A glutamate at the end of a helix, flanked by a threonine and an aspartate, marks the largely acidic site that this antibody Fv is designed against. The target is an ArsR family transcriptional regulator from Halobacteriales.

Target sequence: MVVFAGHSGSNTTPQERFERLIELPPSAKLVYRVLTEDAPMTQQQVRTDALLPARTTRDALMKLKDENLVEERLYLPDARKRLYAPLEVERPDDETE

Starting design: VH: QVQLQESGPGLVKPSETLSLTCTVSGFSDDNYRDHWVRQAPGKGLEWLGVIIAEGYTEYNTPFTSRLTISVDTSKNQFSLKLSSVTAADTAVYYCARKYLLRSYHWGQGTLVTVSS VL: EIVLTQSPDFQSVTPKEKVTITCRASQSVLDILHWYQQKPDQSPKLLIKHASTLQSGIPSRFSGSGSGTDFTLTINSLEAEDAATYYCQQNKLGRMTFGQGTKLEIK

Structure prediction before any mutation:
């Protein structure tokens, strides 16, 4: 049986993902912002672009993944690596508009 | 100083394949994304696609069946192939490279005319 | 897919006047929106990165503002050399789209 990865039983909206993101540490927010611009990226590319230490980058990507804010894909040139891409966030409209 | 130069035939017959190469010179590092953009005469800019790494490309939706972007890192080059061209593919073609943490560097553009 | 709509398409302007060009995105691009100037037979030249960051070598009469879906390029005290076509461009998730362009001419 083939199991499809993706949005399992806890469907998240872009607004819910925004609320999750704002609660994360600054390093995770920085990594998310870097991914939003240049995804998909490997961990090494994220580390270099975000100007973070390797451990800090790995921990940030793990937090983002645990909160369903990024997804992983295979990196075809070297299948031992993963590519990361962000799931969309959207600031809620909180005004009477 | 990073410089990009497009090269390839300026005239292509309908139904054939348009093929261009972008050569990058000057200092560079390994963290970049390579793009192709075109501009039909008197029209706006149209993104064609990007190559992130060998085997990892993303194409603008109308081009997914006709476009191939490839890279030759040993020559610091990347290439465009657009198959089954028509007159609608006549345009100035630009290559562009975005180094991470930096801006895009653009080629000068090359006109490709699709005509019998 | 993200569509960028610029306004106006064309404007003829007297030197020394203020010019405002708008760009509206069909969905949020955060601040990942850039402004380019293109003169005839030239490649696009980046003016403003990430909505508001003026690039080195660009005159201070250029400024940008906005985030999310609504963005503005402002030219204070227009100069004759500013006659060009201006494009907004977003690259959220590494995919570029461009606005249709705004052509400025000088009276």
């Amino acid at each position: 049986m083939v199991v499809f990865a993706g949005h399992s039983g806890s469907n998240t909206t872009p607004q819910e993902r925004f609320e999750r993101l704002i609660e994360l540490p600054p390093s995770a927010k920085l990594v998310y912002r870097v991914l939003t611009e240049d995804a998909p990226m490997t961990q090494q590319q994220v580390r270099t672009d975000a100007l973070l230490p390797a451990r800090t980058t790995r921990d940030a990507l793990m937090k983002l993944k645990d909160e369903n804010l990024v997804e992983e894909r295979l990196y075809l040139p070297d299948a031992r690596k993963r590519l990361y891409a962000p799931l969309e966030v959207e600031r809620p409209d909180d005004e009477t508009e | 100083q990073v410089q990009l130069q497009e090269s390839g035939p300026g005239l292509v017959k309908p139904s054939e394949t348009l093929s261009l190469t972008c050569t990058v010179s000057g200092f560079s590092d390994d963290n970049y994304r390579d793009h192709w953009v075109r501009q039909a005469p008197g029209k706006g800019l149209e993104w064609l696609g990007v190559i992130i790494a060998e085997g990892y490309t993303e194409y603008n939706t109308p081009f997914t069946s006709r476009l191939t972007i490839s890279v030759d890192t040993s020559k610091n080059q990347f290439s465009l192939k657009l198959s089954s061209v028509t007159a609608a593919d006549t345009a100035v073609y630009y290559c562009a490279r975005k180094y991470l943490l930096r801006s895009y560097h653009w080629g000068q553009g090359t006109l490709v005319t699709v005509s019998s | 897919e993200i569509v960028l709509t610029q306004s106006p398409d064309f404007q003829s302007v007297t030197p020394k006047e203020k010019v405002t060009i708008t760009c509206r995105a069909s969905q949020s691009v955060l601040d990942i929106l850039h402004w380019y100037q293109q003169k005839p037979d030239q490649s696009p030249k980046l003016l403003i990165k990430h909505a508001s960051t003026l690039q080195s070598g660009i005159p201070s009469r250029f400024s940008g503002s906005g985030s999310g879906t609504d963005f503005t390029l402002t030219i204070n005290s227009l100069e004759a050399e500013d006659a060009a076509t201006y494009y907004c461009q977003q690259n959220k998730l590494g995919r570029m789209t461009f606005g249709q362009g705004t052509k400025l001419e000088i009276k």

All structures and outcomes here are computed predictions, untested by experiment. Numbering runs sequentially along each chain. Antibody residues are labelled heavy or light, and all others belong to the target.

At the start, the light chain gathers around Thr36 and Glu37, the glutamate in question. Heavy Lys98 forms salt bridges with Glu37 and Asp38, while other heavy residues reach Pro40, Gln45, Asp49 and Tyr75. Each candidate is compared with the parent sequence, meaning the best design so far.

Heavy Ala53→Pro + light Ile32→Leu + light Leu93→Asn is predicted to be neutral. Light Leu32 rests against the same three target residues as the isoleucine. Light Asn93 gives up packing on Thr36 and Pro86 but keeps the main-chain hydrogen bond to Thr36, which suggests that the leucine side chain is dispensable. The parent sequence is unchanged.

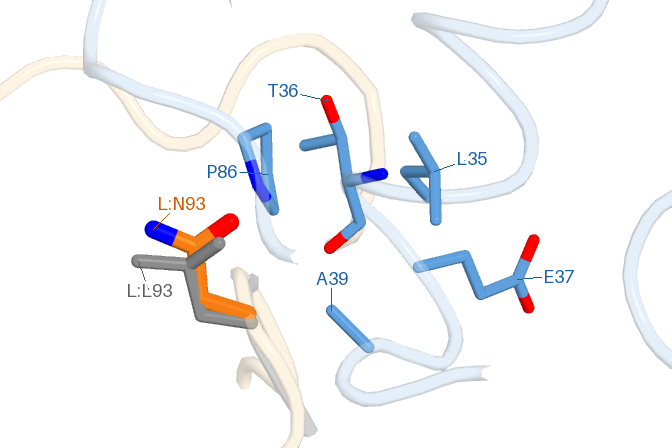
Light Leu93→Asn near Thr36 and Pro86, with the old side chain gray, the new one orange and target residues blue. Here and below, any dashes link polar atoms that lie close in one sampled model; a bond that most other predictions lack is treated as absent in the text.

Heavy Ala53→Pro + heavy Leu101→Pro + light Leu93→Asn comes out ahead in the prediction. Heavy Pro101 lies against Asp49 as the leucine did. Heavy Arg33 trades its hydrogen bond to Gln45 for a salt bridge with Asp38 and a bond to the Ala39 backbone. Proline may help by stiffening CDR-H3, though no swap is tested alone. All three enter the parent sequence.

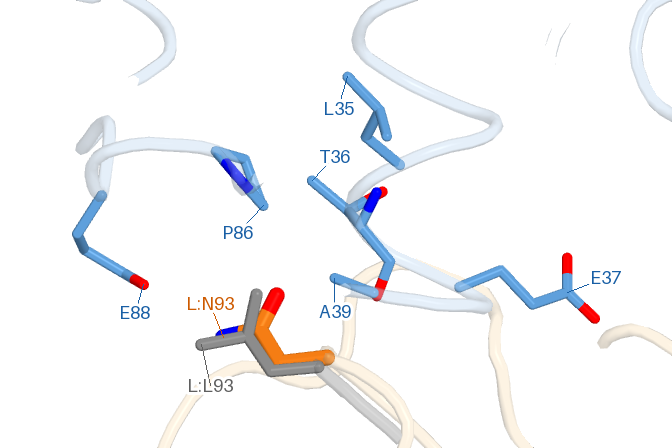
Light Leu93→Asn beside target Thr36, Pro86 and Glu88.

Heavy Ile52→Tyr + heavy Lys98→Asn ranks worse. The tyrosine bonds to the Pro40 backbone and packs against Gln45 and Leu83, but the neutral asparagine cannot keep the salt bridge with Asp38, and the antibody shifts on the target. Losing a positive charge on this acidic surface may outweigh the added contacts.

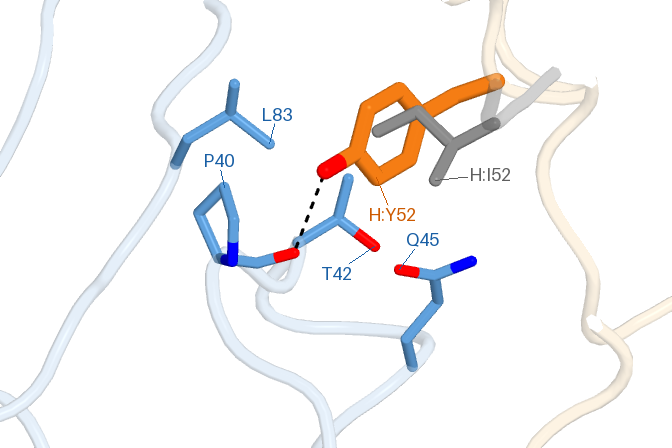
Heavy Ile52→Tyr among target Pro40, Gln45 and Leu83.

Heavy Glu54→Arg + heavy Gly55→Tyr + light Ile32→Trp brings a large predicted loss. In the parent sequence, heavy Glu54 lies against Tyr75 and Lys81, and light Ile32 against target Arg33, Thr36 and Glu37. The candidate cannot be placed reliably, so its contacts are unknown. Crowding by three larger side chains is one possible cause.

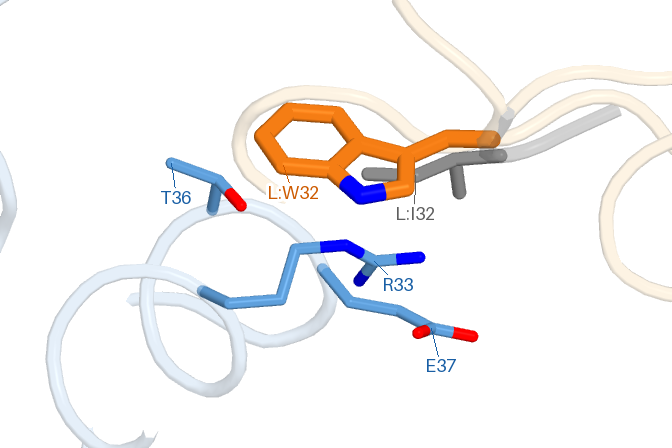
Light Ile32→Trp laid onto the parent's pose, by target Arg33, Thr36 and Glu37.

With heavy Asn31→His + heavy Pro101→Arg + light Asn91→Lys, predicted binding is much weaker. Each new residue finds a partner: heavy His31 bonds to Thr48, heavy Arg101 bonds to Asp49, and light Lys91 pairs with Asp38 in place of a bond to the Glu37 backbone. However, heavy Arg33 loses its own bridge to Asp38, and heavy Glu54 leaves Tyr75. The lysine may be competing for an acid that is already paired.

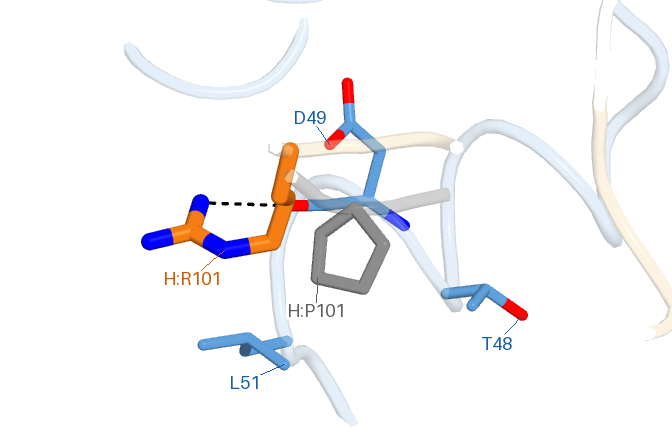
Heavy Pro101→Arg with target Thr48, Asp49 and Leu51.

Heavy Tyr104→Asn + light His50→Arg is predicted to be deleterious. Light Arg50 replaces the histidine's hydrogen bond to Glu37 with a salt bridge, but also brings its charge close to target Arg33, where repulsion may cancel the benefit. The heavy swap removes a faint contact with Glu37.

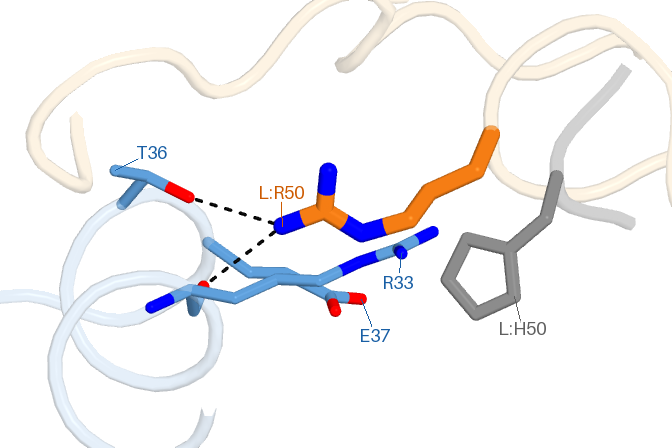
Light His50→Arg near target Arg33 and Glu37.

Light Leu30→Ala + light Ile32→Tyr + light Asn93→His comes out behind in the prediction. The tyrosine adds a bond to the backbone of target Arg33, and the histidine adds packing on Thr36. Meanwhile, the alanine loses a glancing contact with Thr36, and light Asn91 loses its bond to the Glu37 backbone. The two rings may disturb an already close fit.

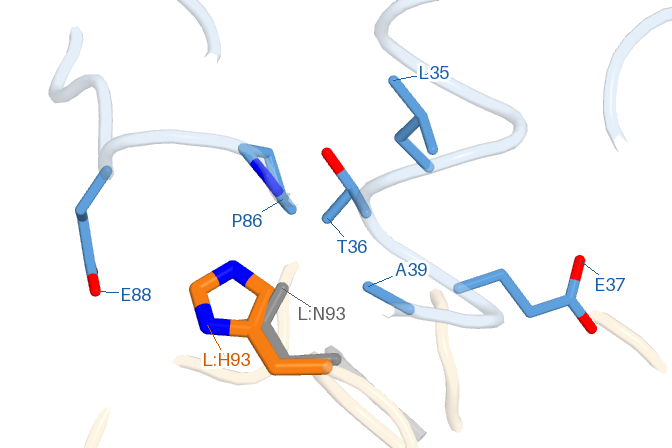
Light Asn93→His beside target Thr36, Glu37 and Pro86.

Light Ile32→Asp + light His50→Glu + light Gly94→Tyr ranks far worse. No dependable model of the complex emerges, so any explanation rests on the parent sequence, where all three positions contact Glu37. Two new acids would probably repel that glutamate, and tyrosine may not fit where glycine makes a main-chain bond.

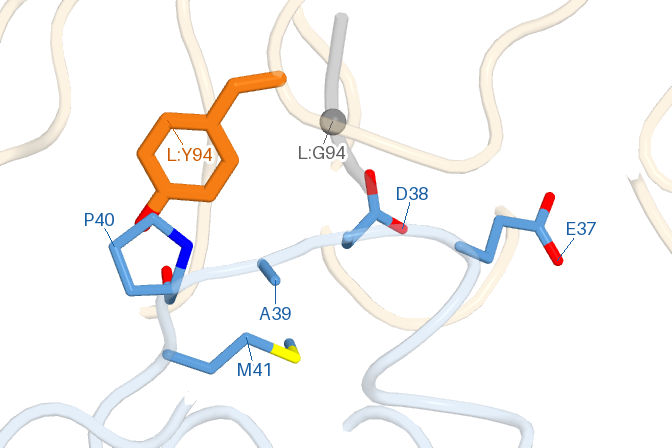
Light Gly94→Tyr superimposed on the parent's pose, by target Glu37, Asp38 and Pro40.

Heavy Pro101→Leu + light Asn93→Pro gives a predicted loss. Light Pro93 packs against Pro86, but the main-chain bond to Thr36 disappears, plausibly because proline has no amide hydrogen and constrains the loop. Heavy Leu101 keeps its packing on Asp49 and adds a backbone bond, while heavy Arg33 loses its bridge to Asp38.

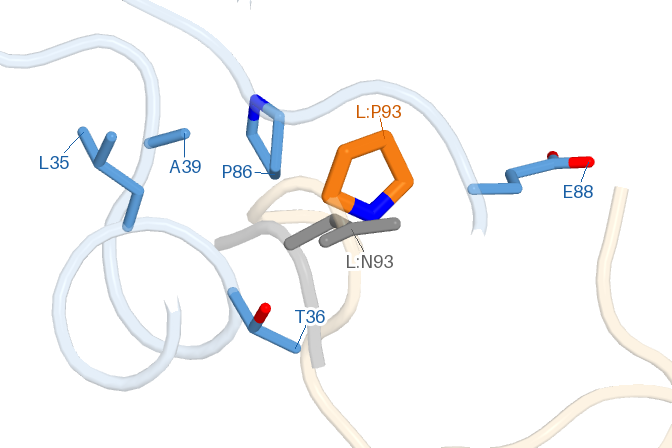
Light Asn93→Pro near target Thr36 and Pro86.

Heavy Leu100→Asn + light His50→Ile falls far behind in the prediction. The asparagine bonds to the backbones of Thr48 and Asp49 but gives up the leucine's packing against Met41 and Gln45. The isoleucine side chain cannot hydrogen-bond to Glu37 and only grazes it. Lost hydrophobic cover and a lost polar partner could both contribute.

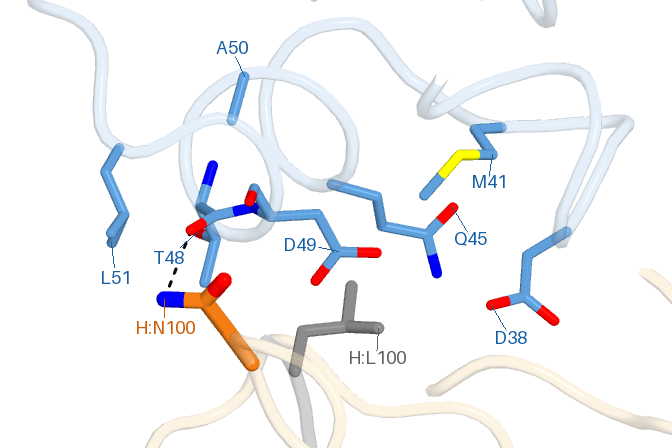
Heavy Leu100→Asn among target Met41, Gln45, Thr48 and Asp49.

Heavy Tyr32→Phe + light Leu30→Ile gives a predicted gain. Heavy Phe32 bonds to Gln45 through its backbone, where the tyrosine only brushed it, and light Ile30 stays peripheral. Elsewhere, heavy Ile52 settles on Gln45, heavy Glu58 meets Pro40, and heavy Lys98 gains a salt bridge with Asp49. The benefit thus seems indirect, a better seating of the heavy loops. Both swaps join the parent sequence.

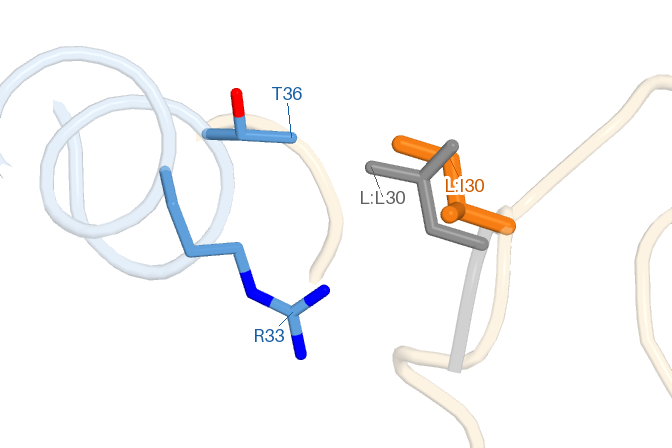
Light Leu30→Ile beside target Arg33 and Thr36.

Heavy Phe32→Tyr + heavy Glu58→Phe + light His50→Tyr is predicted to be strongly deleterious. Heavy Phe58 still lies on Pro40, and light Tyr50 still bonds to Glu37. However, heavy Tyr32 loses the backbone bond to Gln45, and heavy Arg33 exchanges its Asp38 salt bridge and Ala39 bond for other hydrogen bonds. These changes may contribute, but do not clearly explain so large a drop.

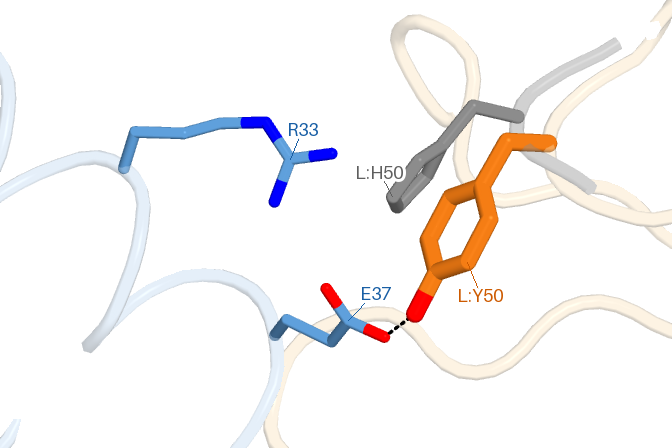
Light His50→Tyr with target Arg33 and Glu37.

Predicted binding is weaker with heavy Ile52→Thr + light Asn93→Pro. The smaller threonine no longer packs against Gln45, and light Pro93 again lacks the main-chain bond to Thr36. Heavy Arg33 also loses its salt bridge, so the cost may be spread over both chains.

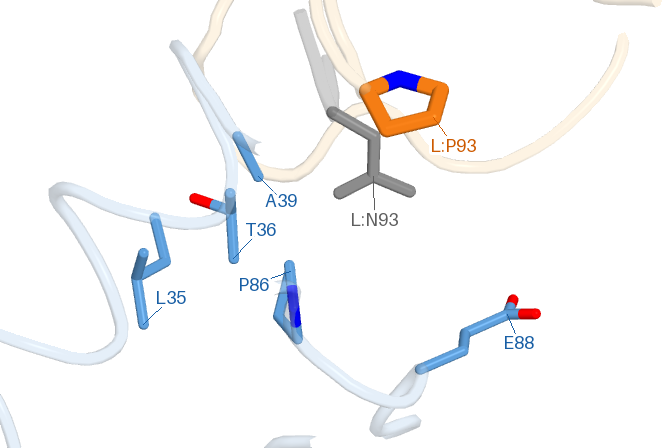
Light Asn93→Pro beside target Thr36, Ala39 and Pro86.

Heavy Pro101→Gly + light Ile30→Leu ranks worse. The glycine bonds to Asp49 through its backbone but no longer packs there, while light Leu30 remains marginal. Heavy Asn31 loses its packing on Thr48, and heavy Arg33 its bridge to Asp38. This fits the idea that a rigid CDR-H3 helps position its neighbours.

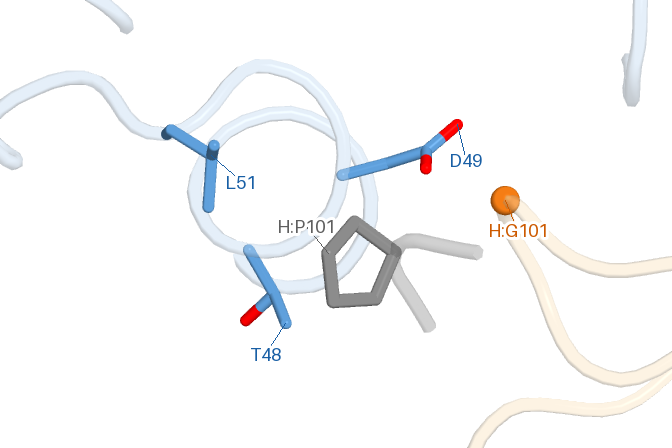
Heavy Pro101→Gly near target Thr48, Asp49 and Leu51.

Heavy Ile52→Thr + light Ile30→Leu + light Asn93→Glu produces a large predicted loss. Light Leu30 now rests on Thr36, but heavy Thr52 makes no lasting contact, and heavy Arg33 loses its Asp38 bridge and Ala39 bond. Light Glu93 keeps the main-chain bond to Thr36, though its charge may sit poorly near Glu37 and Glu88.

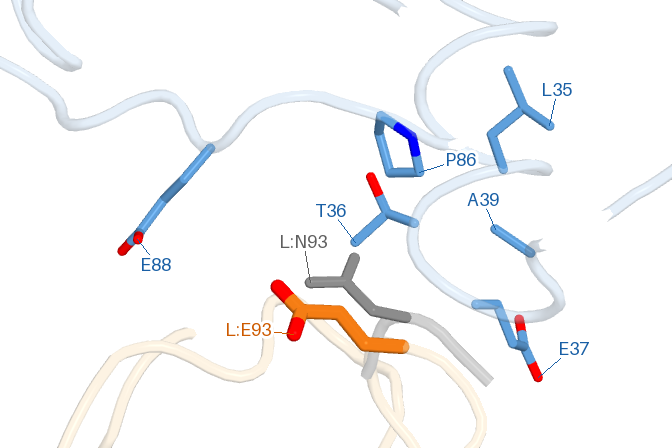
Light Asn93→Glu among target Thr36, Glu37 and Glu88.

The best design overall carries heavy Tyr32→Phe + heavy Ala53→Pro + heavy Leu101→Pro + light Leu30→Ile + light Leu93→Asn. It ranks far better than the start, and its interface is predicted with moderate confidence.

Final design: VH: QVQLQESGPGLVKPSETLSLTCTVSGFSDDNFRDHWVRQAPGKGLEWLGVIIPEGYTEYNTPFTSRLTISVDTSKNQFSLKLSSVTAADTAVYYCARKYLPRSYHWGQGTLVTVSS VL: EIVLTQSPDFQSVTPKEKVTITCRASQSVIDILHWYQQKPDQSPKLLIKHASTLQSGIPSRFSGSGSGTDFTLTINSLEAEDAATYYCQQNKNGRMTFGQGTKLEIK

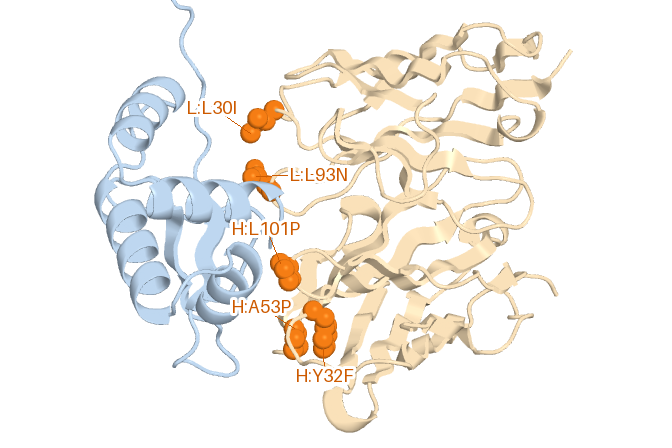
The whole final complex, with the target pale blue, the antibody pale orange and side chains that differ from the start as orange spheres.

Against this target, the predictions favor well-placed positive charges: heavy Arg33 at Asp38, and heavy Lys98 at Asp38 and Asp49. Every candidate that loses the heavy Arg33 salt bridge falls behind. Around these charges, they favor hydrophobic residues, with heavy Ile52 on Gln45, heavy Leu100 across Met41 and Gln45, heavy Phe32 nearby and a rigid heavy Pro101 against Asp49. At Thr36 and Glu37, they favor a medium aliphatic side chain at light 32, hydrogen bonds from light His50 and light Asn91, and main-chain bonds from light Asn93 and light Gly94.

Because the swaps come in groups, the cautions for single positions are inferences. The predictions argue against new acids near Glu37, added positive charge beside target Arg33, proline at light 93, bulky rings at light 32 or 94, and small polar replacements at heavy 52, 98 or 100. They generally favor preserving this network over adding contacts that disrupt it.